# Designing a minibinder against a Nevskiaceae universal stress protein

The surface this minibinder covers lies along a strand near the C-terminus of its target, a universal stress protein from Nevskiaceae. The strand offers backbone groups for hydrogen bonding and a hydrophobic middle, flanked by an aspartate and an arginine. Beside it, a histidine and a partly acidic helix extend the site.

Target sequence: MANYQHILAAVDLDPHGERVLRHAQGMARLFGARLTVLHVVEFIPMDSGDALMIATPDLNRQLVDQARQQMEALCGRCEVPAEQLLVLQGSASGEIKRMAKERAVDLVVIGHHPRRGLAALFSHTDEHVVQRAPCDVLALRLPD

Starting binder, 66 residues: EIIALDFKKKLKKGEVFFSIDELFEAFPDANVLIIRNDGKYKPPVVYQIDDKGKLKLIYKDGKLIQ

Structure prediction before any mutation:
Amino acid sequence: MANYQHILAAVDLDPHGERVLRHAQGMARLFGARLTVLHVVEFIPMDSGDALMIATPDLNRQLVDQARQQMEALCGRCEVPAEQLLVLQGSASGEIKRMAKERAVDLVVIGHHPRRGLAALFSHTDEHVVQRAPCDVLALRLPD
Amino acid sequence: EIIALDFKKKLKKGEVFFSIDELFEAFPDANVLIIRNDGKYKPPVVYQIDDKGKLKLIYKDGKLIQ
Repeated sequence: MANYQHILAAVDLDPHGERVLRHAQGMARLFGARLTVLHVVEFIPMDSGDALMIATPDLNRQLVDQARQQMEALCGRCEVPAEQLLVLQGSASGEIKRMAKERAVDLVVIGHHPRRGLAALFSHTDEHVVQRAPCDVLALRLPD
Repeated sequence: EIIALDFKKKLKKGEVFFSIDELFEAFPDANVLIIRNDGKYKPPVVYQIDDKGKLKLIYKDGKLIQ
């Protein structure tokens, strides 16, 4: 089996994010690996097509600041040191793969949300991370 | 399915890819999958892990193992 030395947890700000983080912590303890916690705030371009919501540079900055505060609270509850947390803005799968490569991560931990019906055709992050991943990927089944 | 085809950029005739949804559906006892990558242009090898930590091979060489 692989001997992981650096694990990256890709954690969303949803009700299951803590479960993903705690699973990655368990893996890190099992292998004696370093842990990096990553949250990616997806960029909302100014021409997103939502006529009722106008994305601006200030709105994007506020979203990143809010996400950072929420991620810091989550890491605090899980006793993850703040220096292990990264909050970036960009494409979720793109930033996950780029950061894993730059930091020589050998395992990426992600959550998998079941998708059904036509919505399954647009499921994104976990499938995109697996495609051309620079390392192994662990997908954790999340409840509906 | 377009997502299942993302593994097929170098897909040979007769090979079948599965999405992560399809893997979890085919193996309802699996809560965790470990997808091992050995490089570009190859289908990954996938294991399930049970609640006791035991690994079981479920996908290799573009084929589901049942």

In the starting model, the binder's first strand pairs with the target strand: binder Asn31, Leu33 and Ile35 make backbone hydrogen bonds with target Arg141, Ala139 and Val137, respectively. Binder Arg36 forms a salt bridge with target Asp136, and the binder's second helix brings Ile20, Asp21 and Phe24 up to target His112.

However plausible they seem, the structures and binding effects described here are computed predictions, not measurements. Each variant makes substitutions in the baseline, the best binder so far, and is compared with it.

Variant 1. F24Y/L33Q makes predicted binding much weaker. In the baseline, Phe24 rests against target His112 and Arg141, while Leu33 pairs through its backbone with target Ala139. Both substitutions add polarity, which might disturb packing around the helix or strand. The variant cannot be placed reliably on the target, however, so neither can be singled out.

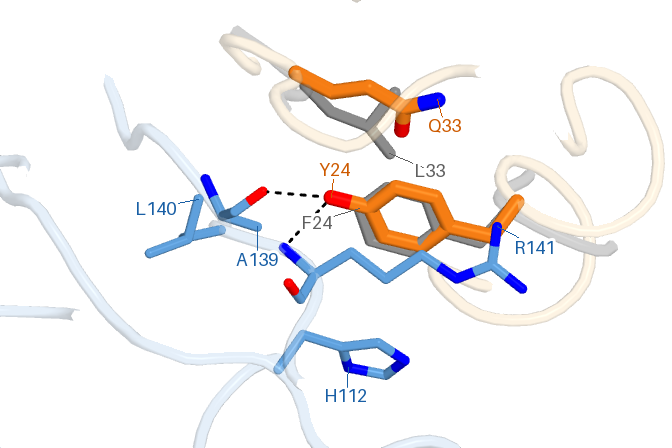
F24Y/L33Q, with old side chains in gray, new ones in orange, and target His112, Ala139, Leu140 and Arg141 in blue. The close-ups each come from a single predicted structure, whose polar contacts are dashed; the description keeps to bonds found in a majority of the models.

Variant 2. With P28D, predicted binding is much stronger. This loop position only grazes target Arg141, whether it holds proline or aspartate, so a direct contact does not explain the gain. The binder shifts: its Phe18 meets target Val130, Ile34 meets target Tyr4, and Asp21 hydrogen-bonds to the backbone of target Arg115, while Leu55 leaves target Met1. Removing the rigid proline may let the helix and strand settle more favorably. P28D joins the baseline.

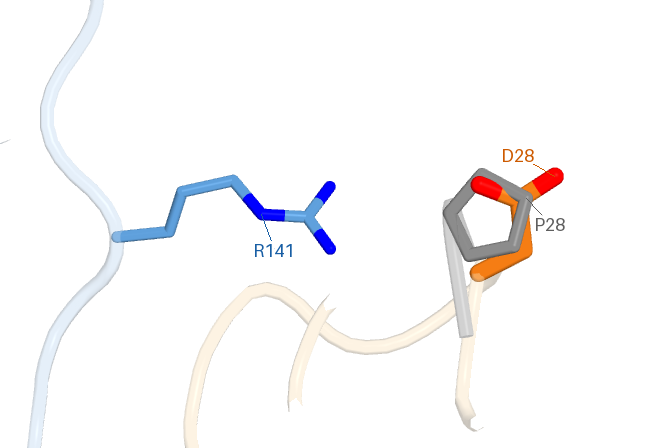
P28D beside target Arg141.

Variant 3. Predicted binding is far weaker for N31Y/G53V. Both original residues make backbone hydrogen bonds, Asn31 with target Arg141 and Gly53, in the third strand, with target Ala2. Asparagine and glycine readily adopt backbone shapes that other residues find costly, so the replacements may strain the chain. No dependable model of the complex emerges to check that idea.

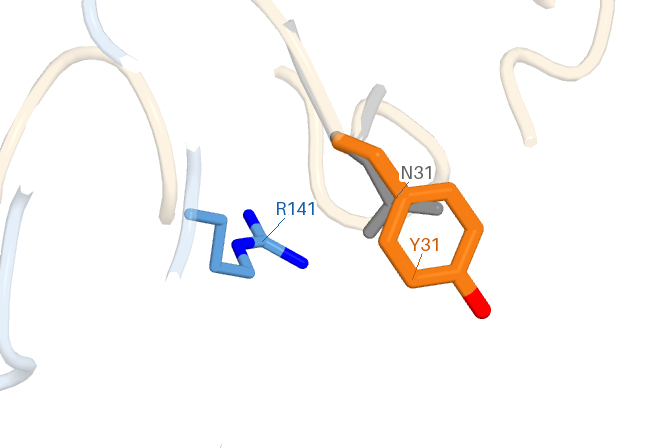
N31Y with target Arg141.

Variant 4. Q48N/K52D gives much weaker predicted binding. Position 48, in the second strand, has no lasting target contact before or after. Loop residue Lys52 brushes target Met1 and Leu30, whereas Asp52 brushes only Leu30. Elsewhere, binder Phe18 and Ile34 lose their packing on target Val130 and Tyr4. The effect may be indirect, since the local contacts explain little.

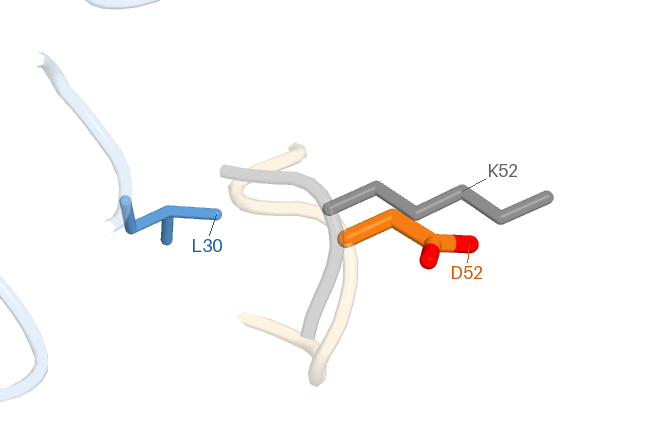
K52D near target Leu30.

Variant 5. D21Y/I34A weakens predicted binding. Asp21 hydrogen-bonds to target His112 and forms a salt bridge with Arg115. The larger Tyr21 lies against both, as well as target Asp126 and Glu127, and finds new hydrogen bonds. On the strand, Ala34 gives up the packing that isoleucine has with target Tyr4, Asp136 and Leu138. The binder also moves, taking Ile20 off target His112 and Ile49 off target Phe31. The lost packing may outweigh the tyrosine's gains, though the substitutions are not tested separately.

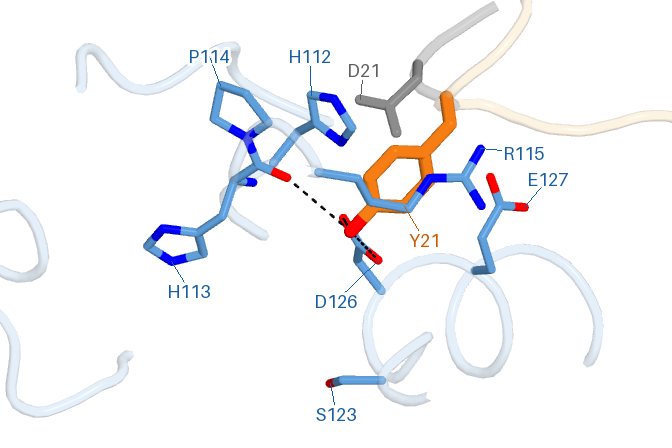
D21Y among target His112, His113, Arg115, Asp126 and Glu127.

Variant 6. V32A strengthens predicted binding. Val32, in the binder's first strand, sits against target Leu138, while alanine contacts both Leu138 and Leu140. The backbone of binder Phe27 also gains a hydrogen bond to target Arg141, although Phe18 and Phe24 lose contact with target Val130 and Ala139. A smaller side chain plausibly lets the strand nestle closer to the leucines. V32A is carried forward alongside P28D.

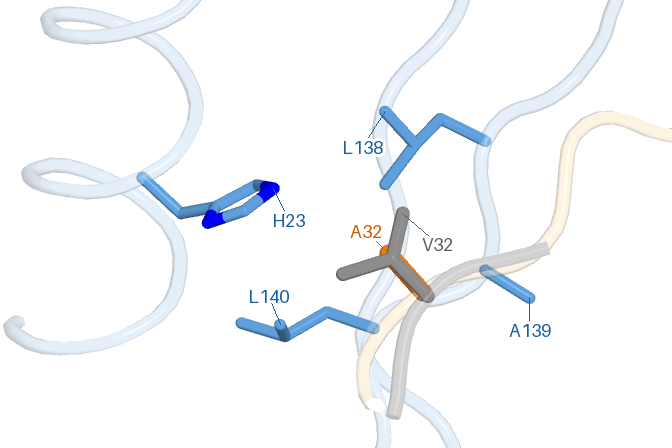
V32A with target His23, Leu138, Ala139 and Leu140.

Variant 7. L11S leaves predicted binding essentially unchanged. Neither leucine nor serine at this position in the first helix keeps a contact with the target, which fits the result. Binder Asp21 merely trades a hydrogen bond to the backbone of target Arg115 for a salt bridge with its side chain. The baseline keeps Leu11.

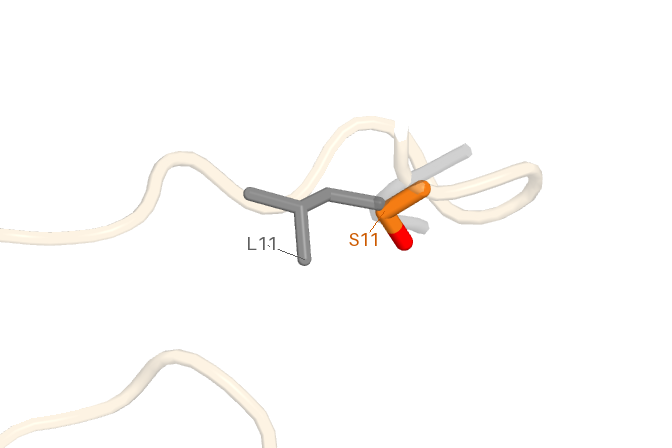
L11S, with no target residue close enough to draw.

Variant 8. For D28P/I49L, predicted binding is weaker. The restored Pro28 makes a backbone hydrogen bond to target Arg141, and the binder changes position. In the second strand, Ile49 packs against target Phe31 and Leu138, but the differently branched leucine only skims His23 and Leu138. The result agrees with the earlier benefit of replacing proline, though looser hydrophobic packing could also contribute.

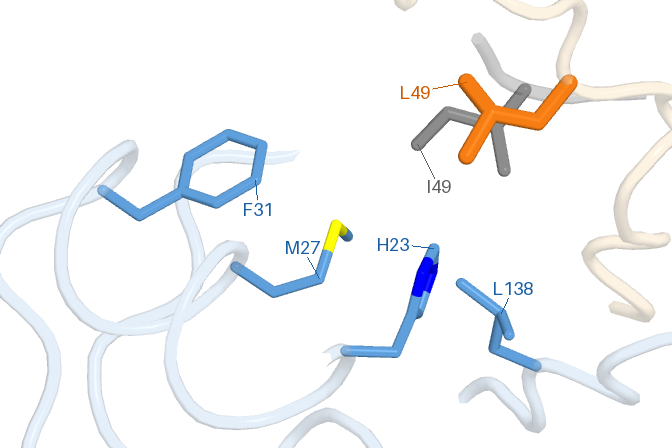
I49L with target His23, Met27, Phe31 and Leu138.

Variant 9. Predicted binding becomes much weaker with F24E. The phenylalanine lies against target His112 and Arg141. Glutamate keeps contact with His112, hydrogen-bonds to it and forms a salt bridge with Arg141. Yet the binder shifts, its Asp21 loses hydrogen bonds to target His112 and Arg115, and Ala32 parts from target Leu138. Histidine and arginine both have flat faces, which here seem better served by a nonpolar ring than by a negative charge.

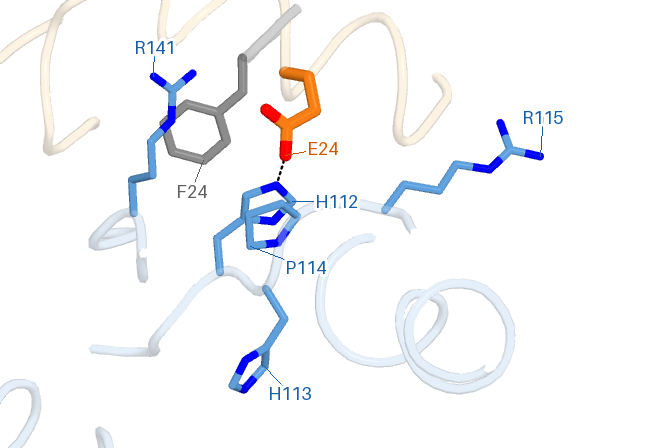
F24E, with the old binder overlaid on the new pose, near target His112, Arg115 and Arg141.

Variant 10. E1T/F27S makes little difference to predicted binding. Position 1 has no stable target contact in either form. Ser27, in the loop after the second helix, loses the backbone hydrogen bond to target Arg141, as does binder Phe24, while Asn31 gains a bond to that arginine. Some rearrangement around Arg141 therefore appears tolerable. Neither substitution is kept.

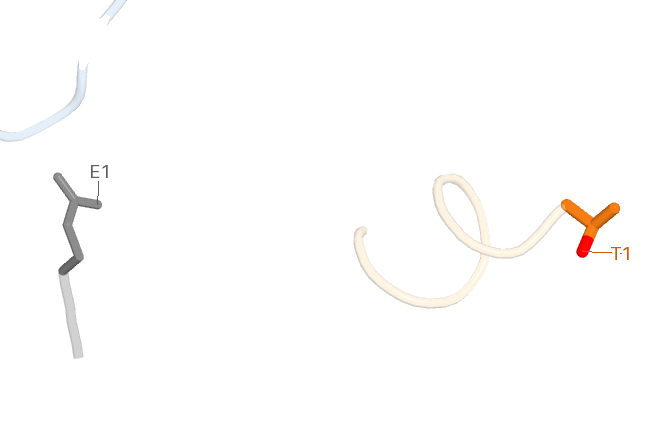
E1T, with the old binder overlaid on the new pose and no target residue near enough to show.

Variant 11. With S19T, predicted binding stays about the same. Serine and threonine both carry a hydroxyl, and from this loop position each makes only glancing contact with target Glu127. The extra methyl group finds no new partner, and Ser19 stays.

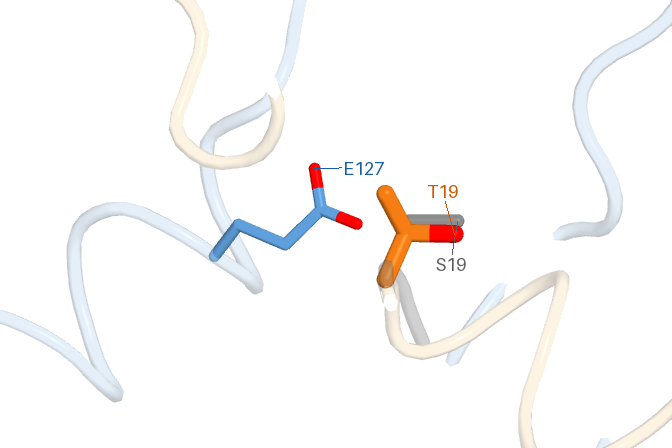
S19T beside target Glu127.

Variant 12. N37K/Y41N yields stronger predicted binding. Just past the first strand, Asn37 hydrogen-bonds to the backbone of target Val130. Lys37 instead bonds to the backbones of target Gln131 and Ala133 and lies along Gln131. A long, positively charged side chain suits the exposed carbonyls where a helix ends. Loop position 41 makes no sustained target contact either way, so lysine is the likelier contributor, but its effect is not isolated. Both substitutions enter the baseline.

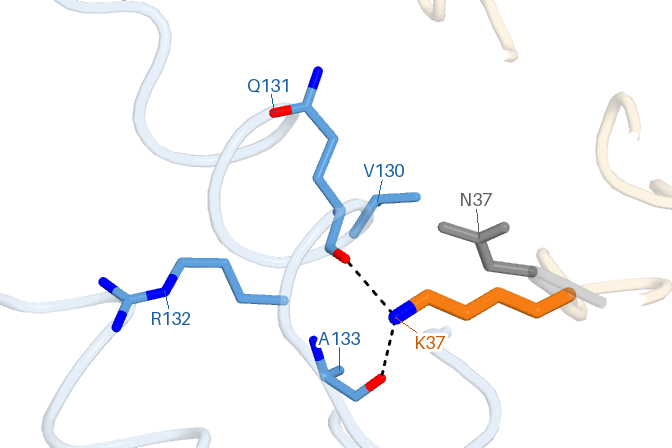
N37K with target Val130, Gln131, Arg132 and Ala133.

Variant 13. I20S/A30P makes predicted binding far weaker. Ile20 packs against target His112 and Glu127, whereas serine hydrogen-bonds to them and to Asp126. Such bonds compete with water and may not repay the lost packing. Meanwhile, Pro30 loses the backbone hydrogen bond that alanine makes to target Arg141, and binder Phe24 and Phe27 lose theirs too. Either the smaller helix residue or a distorted loop could be responsible.

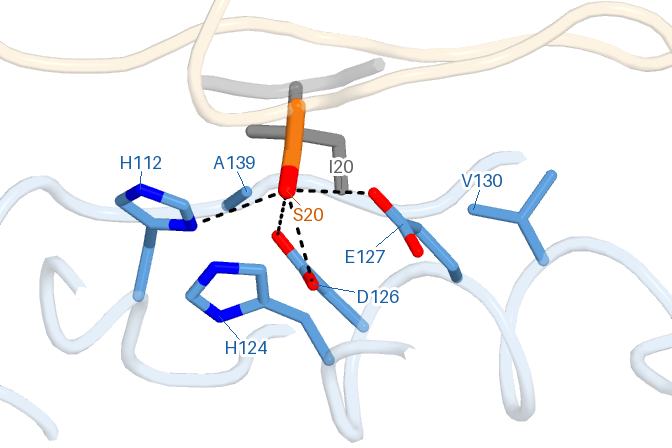
I20S among target His112, His124, Asp126, Glu127 and Val130.

Variant 14. Predicted binding is weaker with A32V. Valine retains the contact with target Leu138 but loses the one with Leu140. This single reversal mirrors variant 6 in a different background, supporting the inference that alanine fits this hydrophobic spot better than the branched valine.

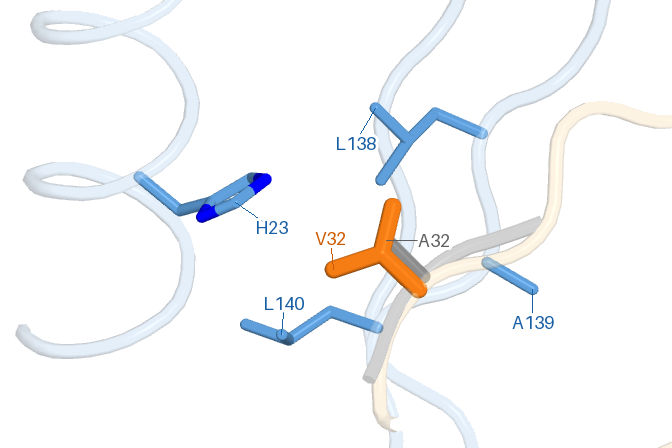
A32V with target His23, Leu138, Ala139 and Leu140.

Variant 15. F27L/K54H leads to weaker predicted binding. Leu27 loses the backbone hydrogen bond to target Arg141, and His54, in the third strand, loses lysine's faint contact with target Met1. Serine at position 27 gives up the same bond without an evident penalty, so that loss alone is an unconvincing explanation. Binder Ala32 also separates from target Leu140, which may matter more.

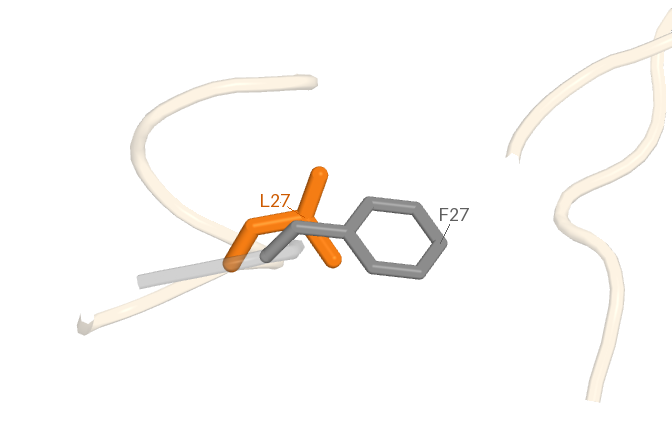
F27L, with no target residue within drawing range.

Variant 16. Predicted binding holds roughly steady with D21S. Serine preserves the hydrogen bond from the second helix to target His112 but drops the salt bridge with Arg115, while binder Phe24 picks up contact with target Ala139. The charge at position 21 thus looks dispensable. With no clear gain, the baseline retains Asp21.

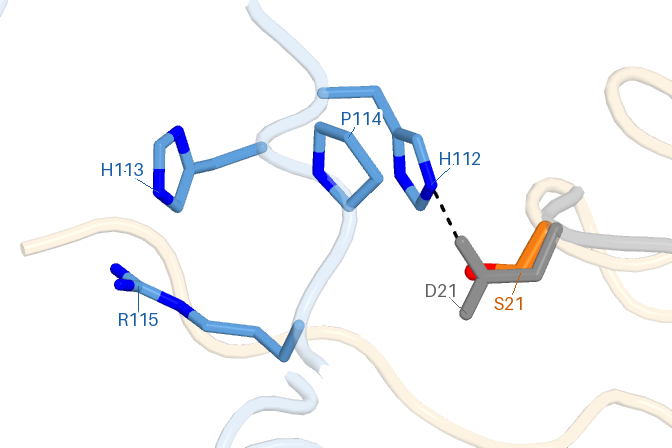
D21S with target His112, His113, Pro114 and Arg115.

Variant 17. A30G/K37N results in much weaker predicted binding. Asn37 bonds to the backbones of target Val130 and Ala133 but lacks lysine's contacts with Gln131. Gly30 loses the backbone hydrogen bond to target Arg141, as do binder Phe24 and Phe27, and Ala32 leaves target Leu140. The losses around Arg141 echo variant 13, suggesting that alanine holds a loop shape that neither glycine nor proline maintains. In both cases, though, a second substitution clouds the comparison.

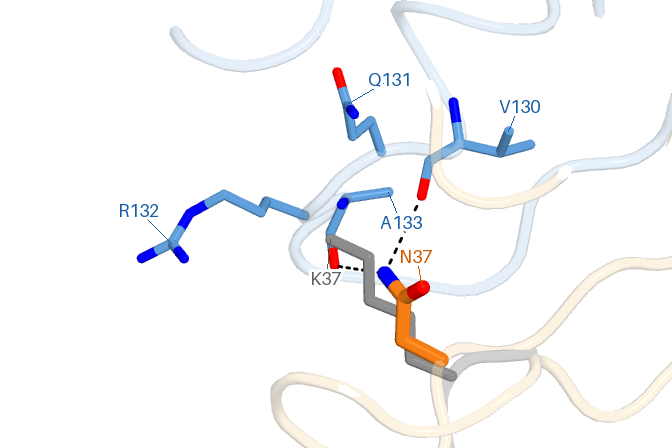
K37N with target Val130, Gln131, Arg132 and Ala133.

The best design overall is variant 12, which carries P28D/V32A/N37K/Y41N. Its predicted binding is much stronger than that of the starting binder, and its interface is modelled with confidence.

Final sequence: EIIALDFKKKLKKGEVFFSIDELFEAFDDANALIIRKDGKNKPPVVYQIDDKGKLKLIYKDGKLIQ

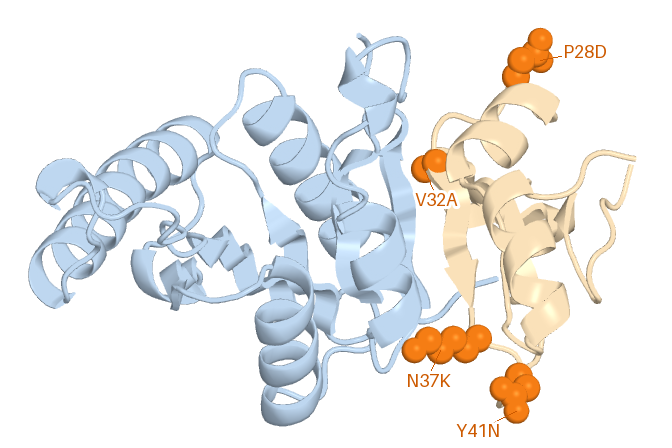
The final complex, with the target in pale blue, the binder in pale orange, and side chains that differ from the start as orange spheres.

The predictions favor a binder that pairs its backbone with target Val137, Ala139 and Arg141 and surrounds that pairing with well-fitted side chains. The clearest preference is for a small alanine at binder position 32, against target Leu138 and Leu140. Binder Ile34, Ile35 and Ile49 supply larger hydrophobic surfaces for target Tyr4, Val130 and Phe31, respectively. At the strand's end, the favored design uses long, positive side chains, with Arg36 meeting target Asp136 and Lys37 reaching the end of the target helix.

On the binder's second helix, the models favor a nonpolar ring at position 24, against target His112 and Arg141, and probably a hydrophobic residue at 20, while a small hydrogen-bonding residue suffices at 21. In the following loop they prefer aspartate to proline at 28 and, less certainly, alanine at 30. They argue against valine at 32, against disrupting the loop's whole backbone grip on target Arg141, and against trading close packing for polar contacts simply because the neighboring target residues are charged.